# Designing a minibinder for a Lachnospiraceae plasmid stabilization system protein

Target sequence: MDYKVILSDLAKRQLDDILFYIYATLDNEVAAARILEDAEYTIQKLAQIGGSLKICEEPELAEYGYRKMHFLSHRYLMLYTINGTCIHVDRIYHALEDYKNLPD

Starting binder sequence: GARRLIRRLRRWKRRTDNKDVKLAAILLVKALREAPDSERAKSMARELLEAVESGEKPRETGRSVARRIFEFLIEVAAQ

The two are predicted to dock like this:
């Protein structure tokens, strides 16, 4: 069974900001394209297997049922929850960011 | 079709000094490759091409155009 994957407005903005930073600030069109392709792949994998990944071990994330999936490159990750047959991607972080202390 | 639009977009990607037009072209090529039958992707490509080929700038800011195309790509991936 495939899940419907929904990105929050914040997650879309985070990804858009990542892409524009790489493209406009780092002047690296190839890397920007690769990250966008990796994001698309990760969304598709979430639809297929996101329901079988473990809830995060961090207490603050576990309390809210958060799970994570890294991009293929492992440079970024999607932080998400499951509600029925929908996966909600709440945030997209660089893998070295402190996503464990969510302000929400 | 989609292939003809892709060839025109790639030409403008190479020729333009406007980085926002260049990004929009990159994203549209990707959108057309991933959803070649999408009338929405084709319409966005025609709009950009008509604007750049007429010598006029797009009415939207180039970043706004690129963001709209980016959101289309995310919608396609999430289906």

All structures here, and the effect of each change, are computed predictions rather than measurements.

## Binder helices facing target Lys12, Asp16 and Tyr23

What happens when binder leucine 23 is changed to tyrosine?

Result: Computed binding goes up sharply. In helix 2, Leu23 lies against target Phe20 and Tyr23. The tyrosine keeps both, reaches target Leu19 and Asp16, and hydrogen-bonds to Asp16. A ring with a polar tip seems well suited to a hydrophobic patch bordered by an acid. This variant becomes the template, the design on which further changes are made.

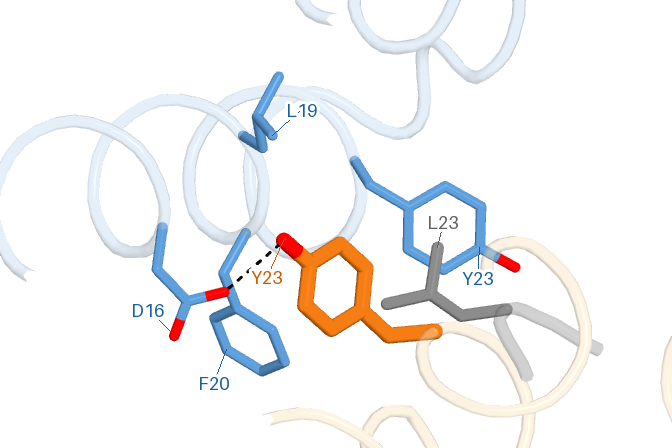
Leucine 23 to tyrosine, with the old side chain in gray, the new one in orange, and target Asp16, Leu19, Phe20 and Tyr23 in blue. Here and below, any dashes link polar atoms that lie close in one sampled model; the description keeps to bonds found in a majority of the models.

What does glutamate 71 to alanine do in binder helix 4?

Result: The change is computed to be unfavorable and is dropped. Either side chain only grazes target Lys12, while binder Arg63 gains salt bridges to target Asp16 and Asp17. The contacts do not explain the decline.

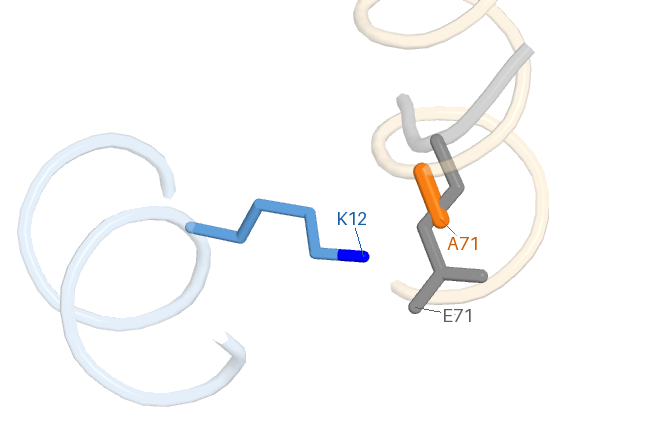
Glutamate 71 to alanine, beside target Lys12.

How does the binder fare with lysine 13 to glutamate, lysine 22 to arginine and leucine 73 to glutamine?

Result: Computed binding goes down steeply, so the template stays. Binder Lys13, in helix 1, loses its salt bridge to target Glu29, which a glutamate would tend to repel. Binder Arg22 finds no lasting partner, and Gln73 hydrogen-bonds to target Glu40. The charge reversal is a plausible cause, but it is not tested alone.

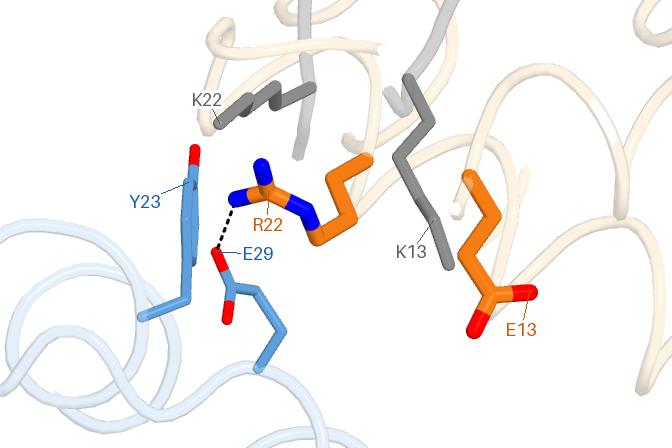
Lysine 22 to arginine and lysine 13 to glutamate, with target Tyr23 and Glu29.

What about lysine 22 to valine with phenylalanine 70 to lysine?

Result: The pair is computed to be highly unfavorable and is discarded. In the template, Phe70 of helix 4 rests on target Lys12, Leu15, Asp16 and Leu19, while Lys22 only skims target Tyr23. The variant cannot be placed reliably on the target, so its contacts are unknown. A positive charge may fit poorly among those leucines.

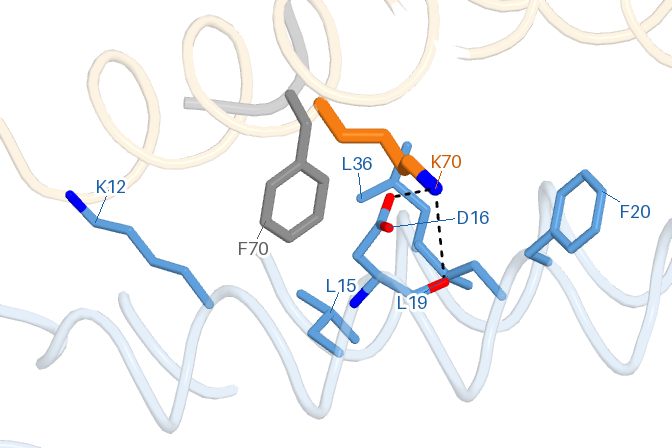
Phenylalanine 70 to lysine, with target Lys12, Leu15, Asp16 and Leu19.

## Along binder helix 2 and its neighbors in helix 4

What follows from lysine 30 to asparagine and glutamine 79 to tyrosine?

Result: Computed binding goes down markedly, and neither change is kept. Binder position 30 still touches target Leu36, but its salt bridge to target Glu40 becomes a neutral hydrogen bond. At the binder's end, Tyr79 loses the glutamine's faint contact with target Met1. The lost charge pairing may matter, though the two effects cannot be separated.

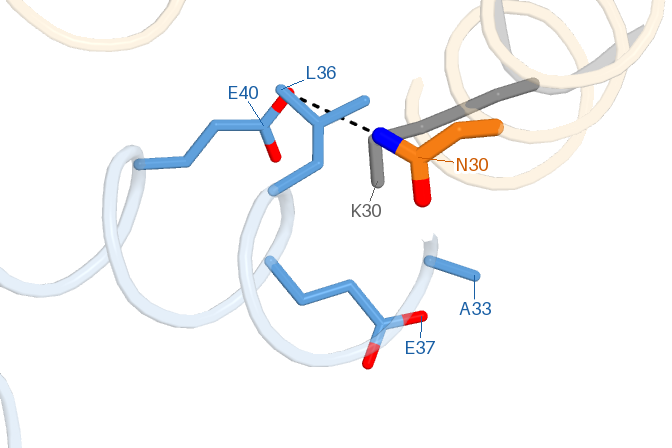
Lysine 30 to asparagine, with target Ala33, Leu36, Glu37 and Glu40.

How do lysine 19 to tyrosine and lysine 22 to aspartate affect the design?

Result: This variant is computed to be unfavorable and is set aside. Binder Tyr19 covers target Phe20 and Ala24, as the lysine does, and Asp22 settles against target Tyr23. Binder Arg14 also gains a salt bridge to target Asp27. Nothing in these contacts clearly accounts for the outcome.

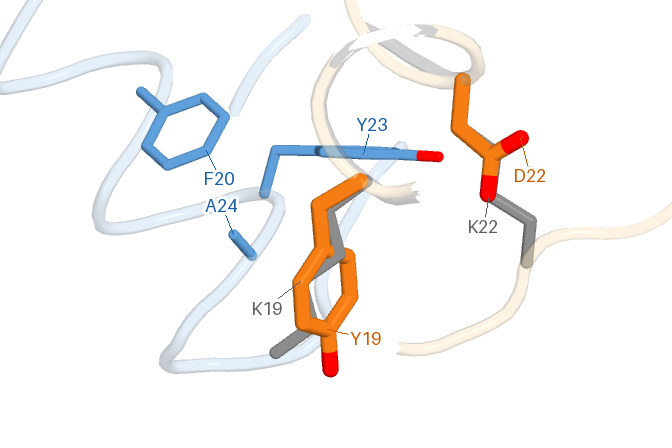
Lysine 19 to tyrosine and lysine 22 to aspartate, with target Phe20, Tyr23 and Ala24.

What is the effect of isoleucine 26 to phenylalanine with isoleucine 74 to leucine?

Result: Computed binding goes up, and both changes enter the template. Binder Phe26 keeps the isoleucine's contacts with target Tyr23 and Glu29 and extends over Ala32 and Ala33, whose small side chains probably leave room for a ring. Binder position 74 shifts from target Leu7 and Ile43 to Lys12. The backbone of binder Lys22 also gains a hydrogen bond to target Tyr23, and Lys30 a salt bridge to target Glu37. Neither change can take the credit alone.

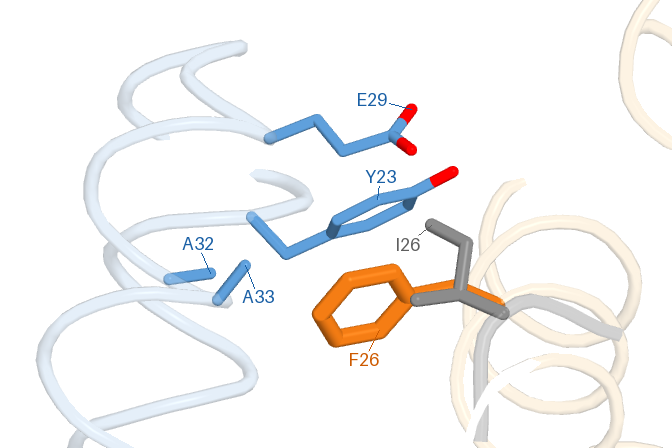
Isoleucine 26 to phenylalanine, with target Tyr23, Glu29, Ala32 and Ala33.

What comes of binder tyrosine 23 to asparagine and leucine 73 to glycine?

Result: The combination is computed to be strongly unfavorable, leaving the template as it is. Binder Asn23 still meets target Phe20 and Tyr23 but loses Leu19 and the hydrogen bond to Asp16, presumably because it is too short. Gly73 gives up a slight contact with target Leu36 and may also loosen helix 4.

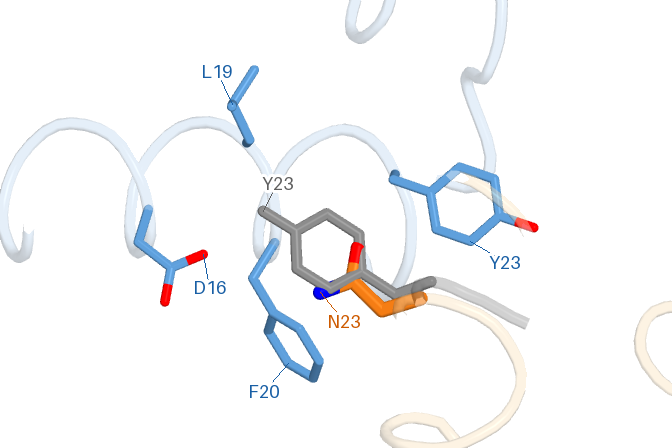
Binder tyrosine 23 to asparagine, with target Asp16, Leu19, Phe20 and Tyr23.

And arginine 63 to serine with leucine 73 to valine, both in helix 4?

Result: Computed binding goes down, and the pair is not retained. Binder Arg63 sits at the fringe of target Asp16 and Asp17, whereas serine makes no stable contact. Val73 leans on target Glu40, and binder Leu74 leaves target Lys12. Losing a positive charge near the acids could contribute, as could valine's weaker preference for helices.

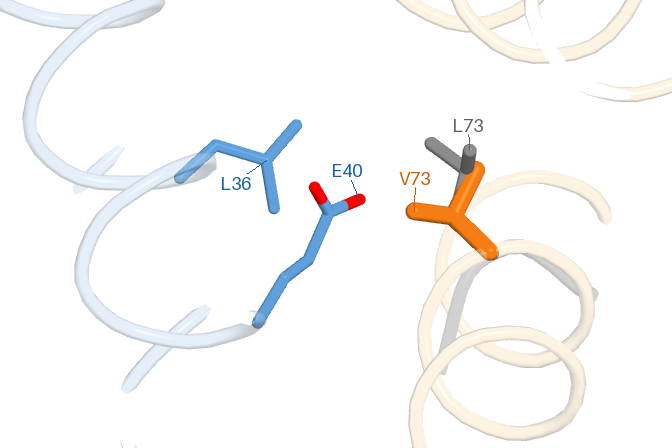
Leucine 73 to valine, with target Leu36 and Glu40.

What do phenylalanine 26 to tryptophan and leucine 27 to arginine do together?

Result: Computed binding goes down a long way, so the template stands. Binder Trp26 keeps the phenylalanine's partners and adds target Leu36. Arg27 replaces a marginal contact with that leucine by a salt bridge to target Asp16. However, binder Lys22 loses its hold on target Tyr23, and Phe70 loses target Leu19. The larger side chains may gain their contacts at their neighbors' expense.

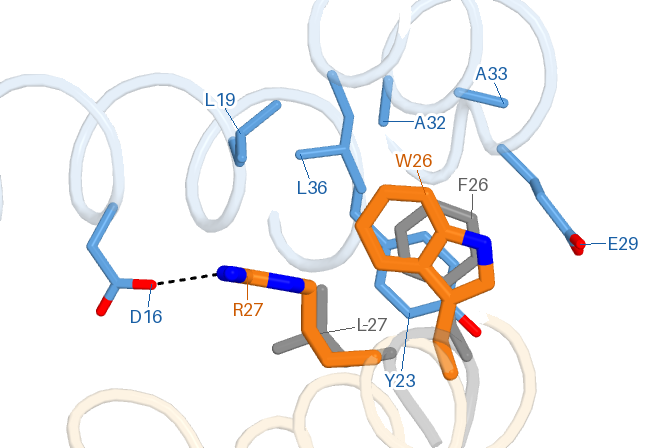
Phenylalanine 26 to tryptophan and leucine 27 to arginine, with target Asp16, Tyr23, Glu29, Ala32, Ala33 and Leu36.

## The surface around target Asp16 and Leu19

How does the binder respond to tyrosine 23 to leucine, phenylalanine 26 to isoleucine and phenylalanine 70 to valine?

Result: The set is computed to be very unfavorable and is dropped. Binder Leu23 loses target Asp16 and Leu19, Ile26 loses target Ala32 and Ala33, and Val70 only brushes the patch that Phe70 covers. All three side chains shrink, probably leaving the interface less well filled.

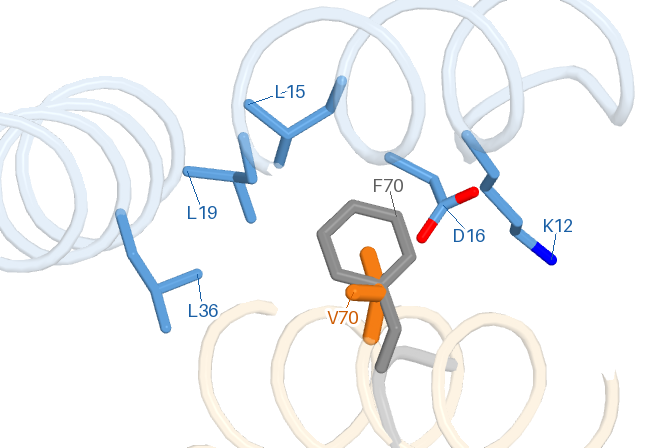
Phenylalanine 70 to valine, with target Lys12, Leu15, Asp16, Leu19 and Leu36.

What does binder tyrosine 23 to glutamate do by itself?

Result: Computed binding goes down sharply, and the template keeps its tyrosine. Glutamate still contacts target Phe20 and Tyr23, but it loses Leu19 and puts a negative charge beside Asp16, where the tyrosine makes a hydrogen bond. Repulsion and reduced packing are the likely costs.

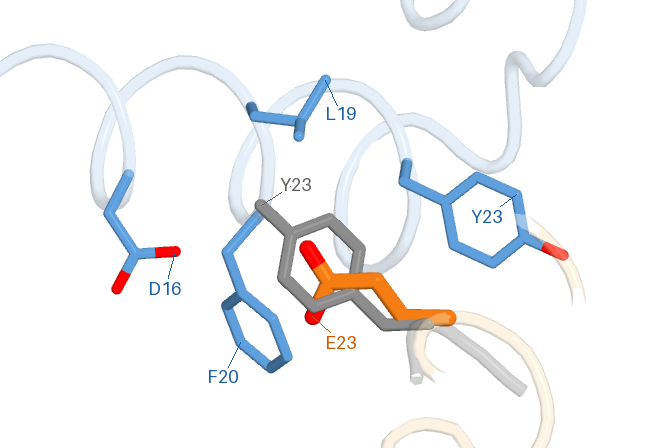
Binder tyrosine 23 to glutamate, with target Asp16, Leu19, Phe20 and Tyr23.

What about leucine 27 to valine with phenylalanine 70 to arginine?

Result: This variant is computed to be highly unfavorable and is not adopted. Binder Val27 loses a light touch on target Leu36. Arg70 covers much the same surface as the phenylalanine, adding a salt bridge to target Asp16 and a hydrogen bond to the backbone of target Lys12. These contacts do not explain the drop, though partly burying a charge among leucines may be costly.

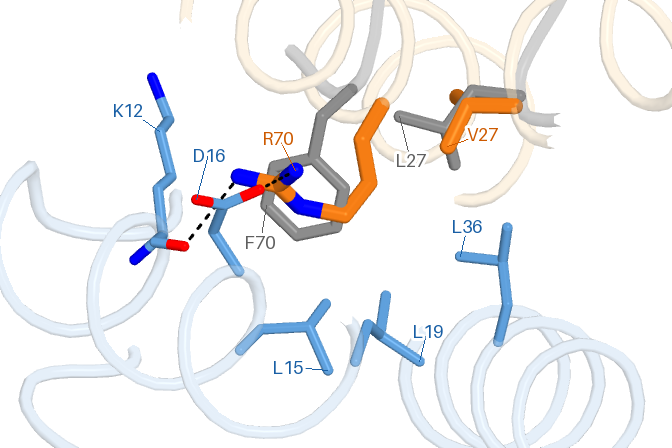
Phenylalanine 70 to arginine and leucine 27 to valine, with target Lys12, Leu15, Asp16, Leu19 and Leu36.

How do binder lysine 13 to leucine and tyrosine 23 to leucine compare with the template?

Result: Computed binding goes down greatly, and both changes are discarded. Binder position 13 trades its salt bridge to target Glu29 for contact with target Tyr23. Binder Leu23 retains only target Phe20 and cannot hydrogen-bond to Asp16. Each change removes a polar link, so both may contribute.

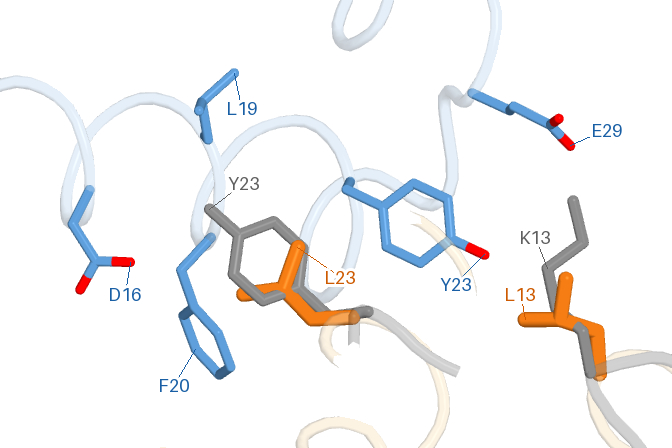
Binder tyrosine 23 to leucine and lysine 13 to leucine, with target Asp16, Leu19, Phe20, Tyr23 and Glu29.

What happens with aspartate 20 to glutamate, phenylalanine 70 to threonine and glutamate 71 to alanine?

Result: The combination is computed to be favorable and becomes the template. The longer binder Glu20 rests on target Phe20, which aspartate hardly reaches. Thr70 gives up target Lys12 and Leu19 but keeps Leu15 and Asp16, hydrogen-bonding to the latter. Ala71 closes on target Lys12, binder Leu74 gains target Leu7 and Leu15, and binder Arg67 meets target Arg13.

Smaller side chains may let helix 4 sit closer. The credit belongs to the group: Ala71 alone is unfavorable in an earlier template.

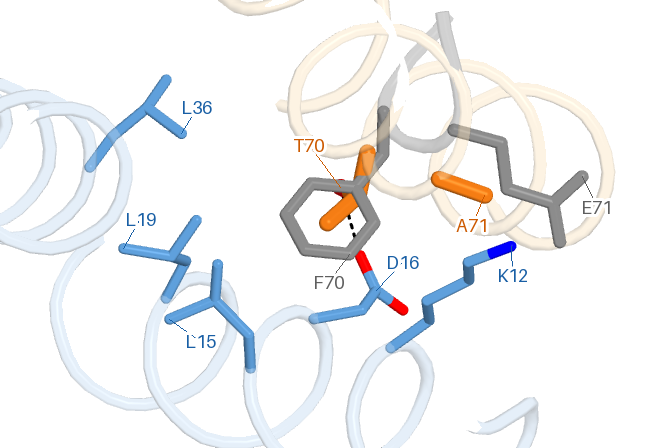
Phenylalanine 70 to threonine and glutamate 71 to alanine, with target Lys12, Leu15, Asp16, Leu19 and Leu36.

## From target Ala32 and Leu36 toward Val5 and Leu7

What does leucine 27 to phenylalanine do in binder helix 2?

Result: Computed binding goes down, so leucine stays. Binder Leu27 only grazes target Asp16 and Leu36, while the ring lies against target Ala32 and Leu36. Meanwhile binder Phe26 loses target Ala32, and Thr70 loses its packing against target Leu15 and Asp16. The added bulk appears to displace existing contacts.

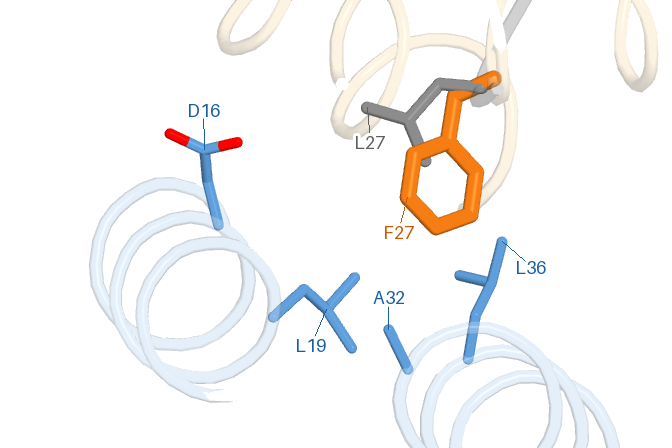
Leucine 27 to phenylalanine, with target Asp16, Leu19, Ala32 and Leu36.

What follows from phenylalanine 26 to isoleucine and alanine 78 to asparagine?

Result: The pair is computed to be unfavorable and is not kept. Binder Asn78 keeps the alanine's contact with target Val5, hydrogen-bonds to its backbone and reaches target Ile43. Ile26, however, uncovers target Ala32 and Ala33, and binder Lys22 parts from target Tyr23. The losses along helix 2 may outweigh the new contacts.

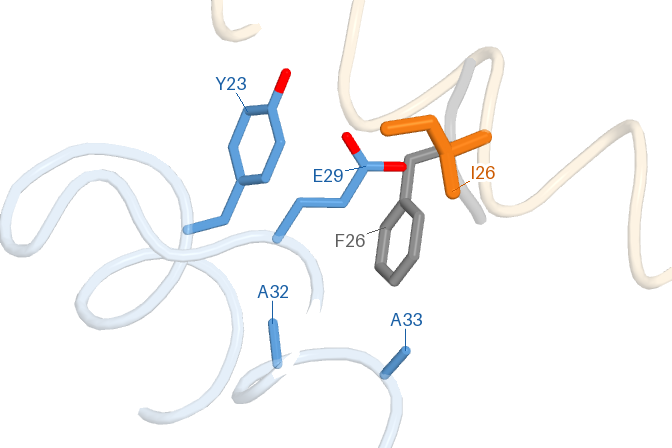
Phenylalanine 26 to isoleucine, with target Tyr23, Glu29, Ala32 and Ala33.

How does the design fare with lysine 19 to arginine, alanine 66 to phenylalanine and leucine 74 to phenylalanine?

Result: Computed binding goes down steeply, and the template is unchanged. Binder Arg19 adds a hydrogen bond to the backbone of target Ala24, and Phe66 reaches target Phe20. Phe74 keeps target Leu7, Leu15 and Ile43 while exchanging Lys12 for Leu36. Yet binder Tyr23 loses its hydrogen bond to the backbone of target Asp16, and Thr70 loses its bond to the same residue. The extra bulk may push them out of position.

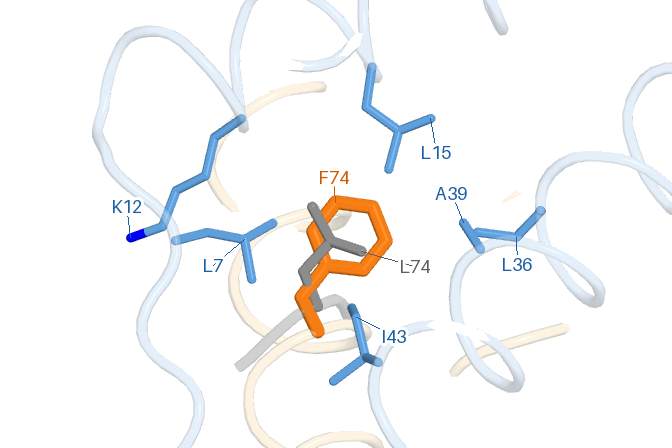
Leucine 74 to phenylalanine, with target Leu7, Lys12, Leu15, Leu36, Ala39 and Ile43.

## The whole interface

The best design is the template carrying Glu20, Tyr23, Phe26, Thr70, Ala71 and Leu74. Its computed binding is far above that of the starting binder.

Final binder sequence: GARRLIRRLRRWKRRTDNKEVKYAAFLLVKALREAPDSERAKSMARELLEAVESGEKPRETGRSVARRITAFLLEVAAQ

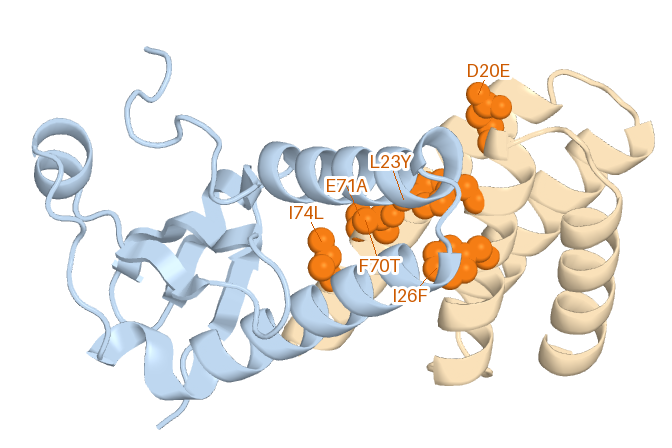
The final complex, with the target in pale blue, the binder in pale orange and the side chains that differ from the start as orange spheres.

The predictions favor an interface carried by binder helices 2 and 4. The clearest preference is tyrosine at position 23, where a ring covers target Leu19, Phe20 and Tyr23 and a hydroxyl can bond to Asp16. Every variant that replaces it with leucine, asparagine or glutamate fares much worse. Phenylalanine appears to suit binder position 26, over target Ala32 and Ala33, although that evidence comes from combined changes.

In helix 4, the favored combination is a small hydrogen-bonding Thr70 at target Asp16, a compact Ala71 at target Lys12, and a hydrophobic Leu74 among target Leu7, Leu15 and Ile43. It comes with Glu20 of helix 2 against target Phe20. The predictions are also consistent with keeping positive charges opposite the target's acids: binder Lys13 at Glu29, Lys30 at Glu40, and Arg63 at Asp16 and Asp17.

They argue against a negative charge at binder position 23 and, less directly, a positive charge at 70. They also disfavor added bulk at 27, or at 66 and 74 together, where new contacts come with the loss of existing ones.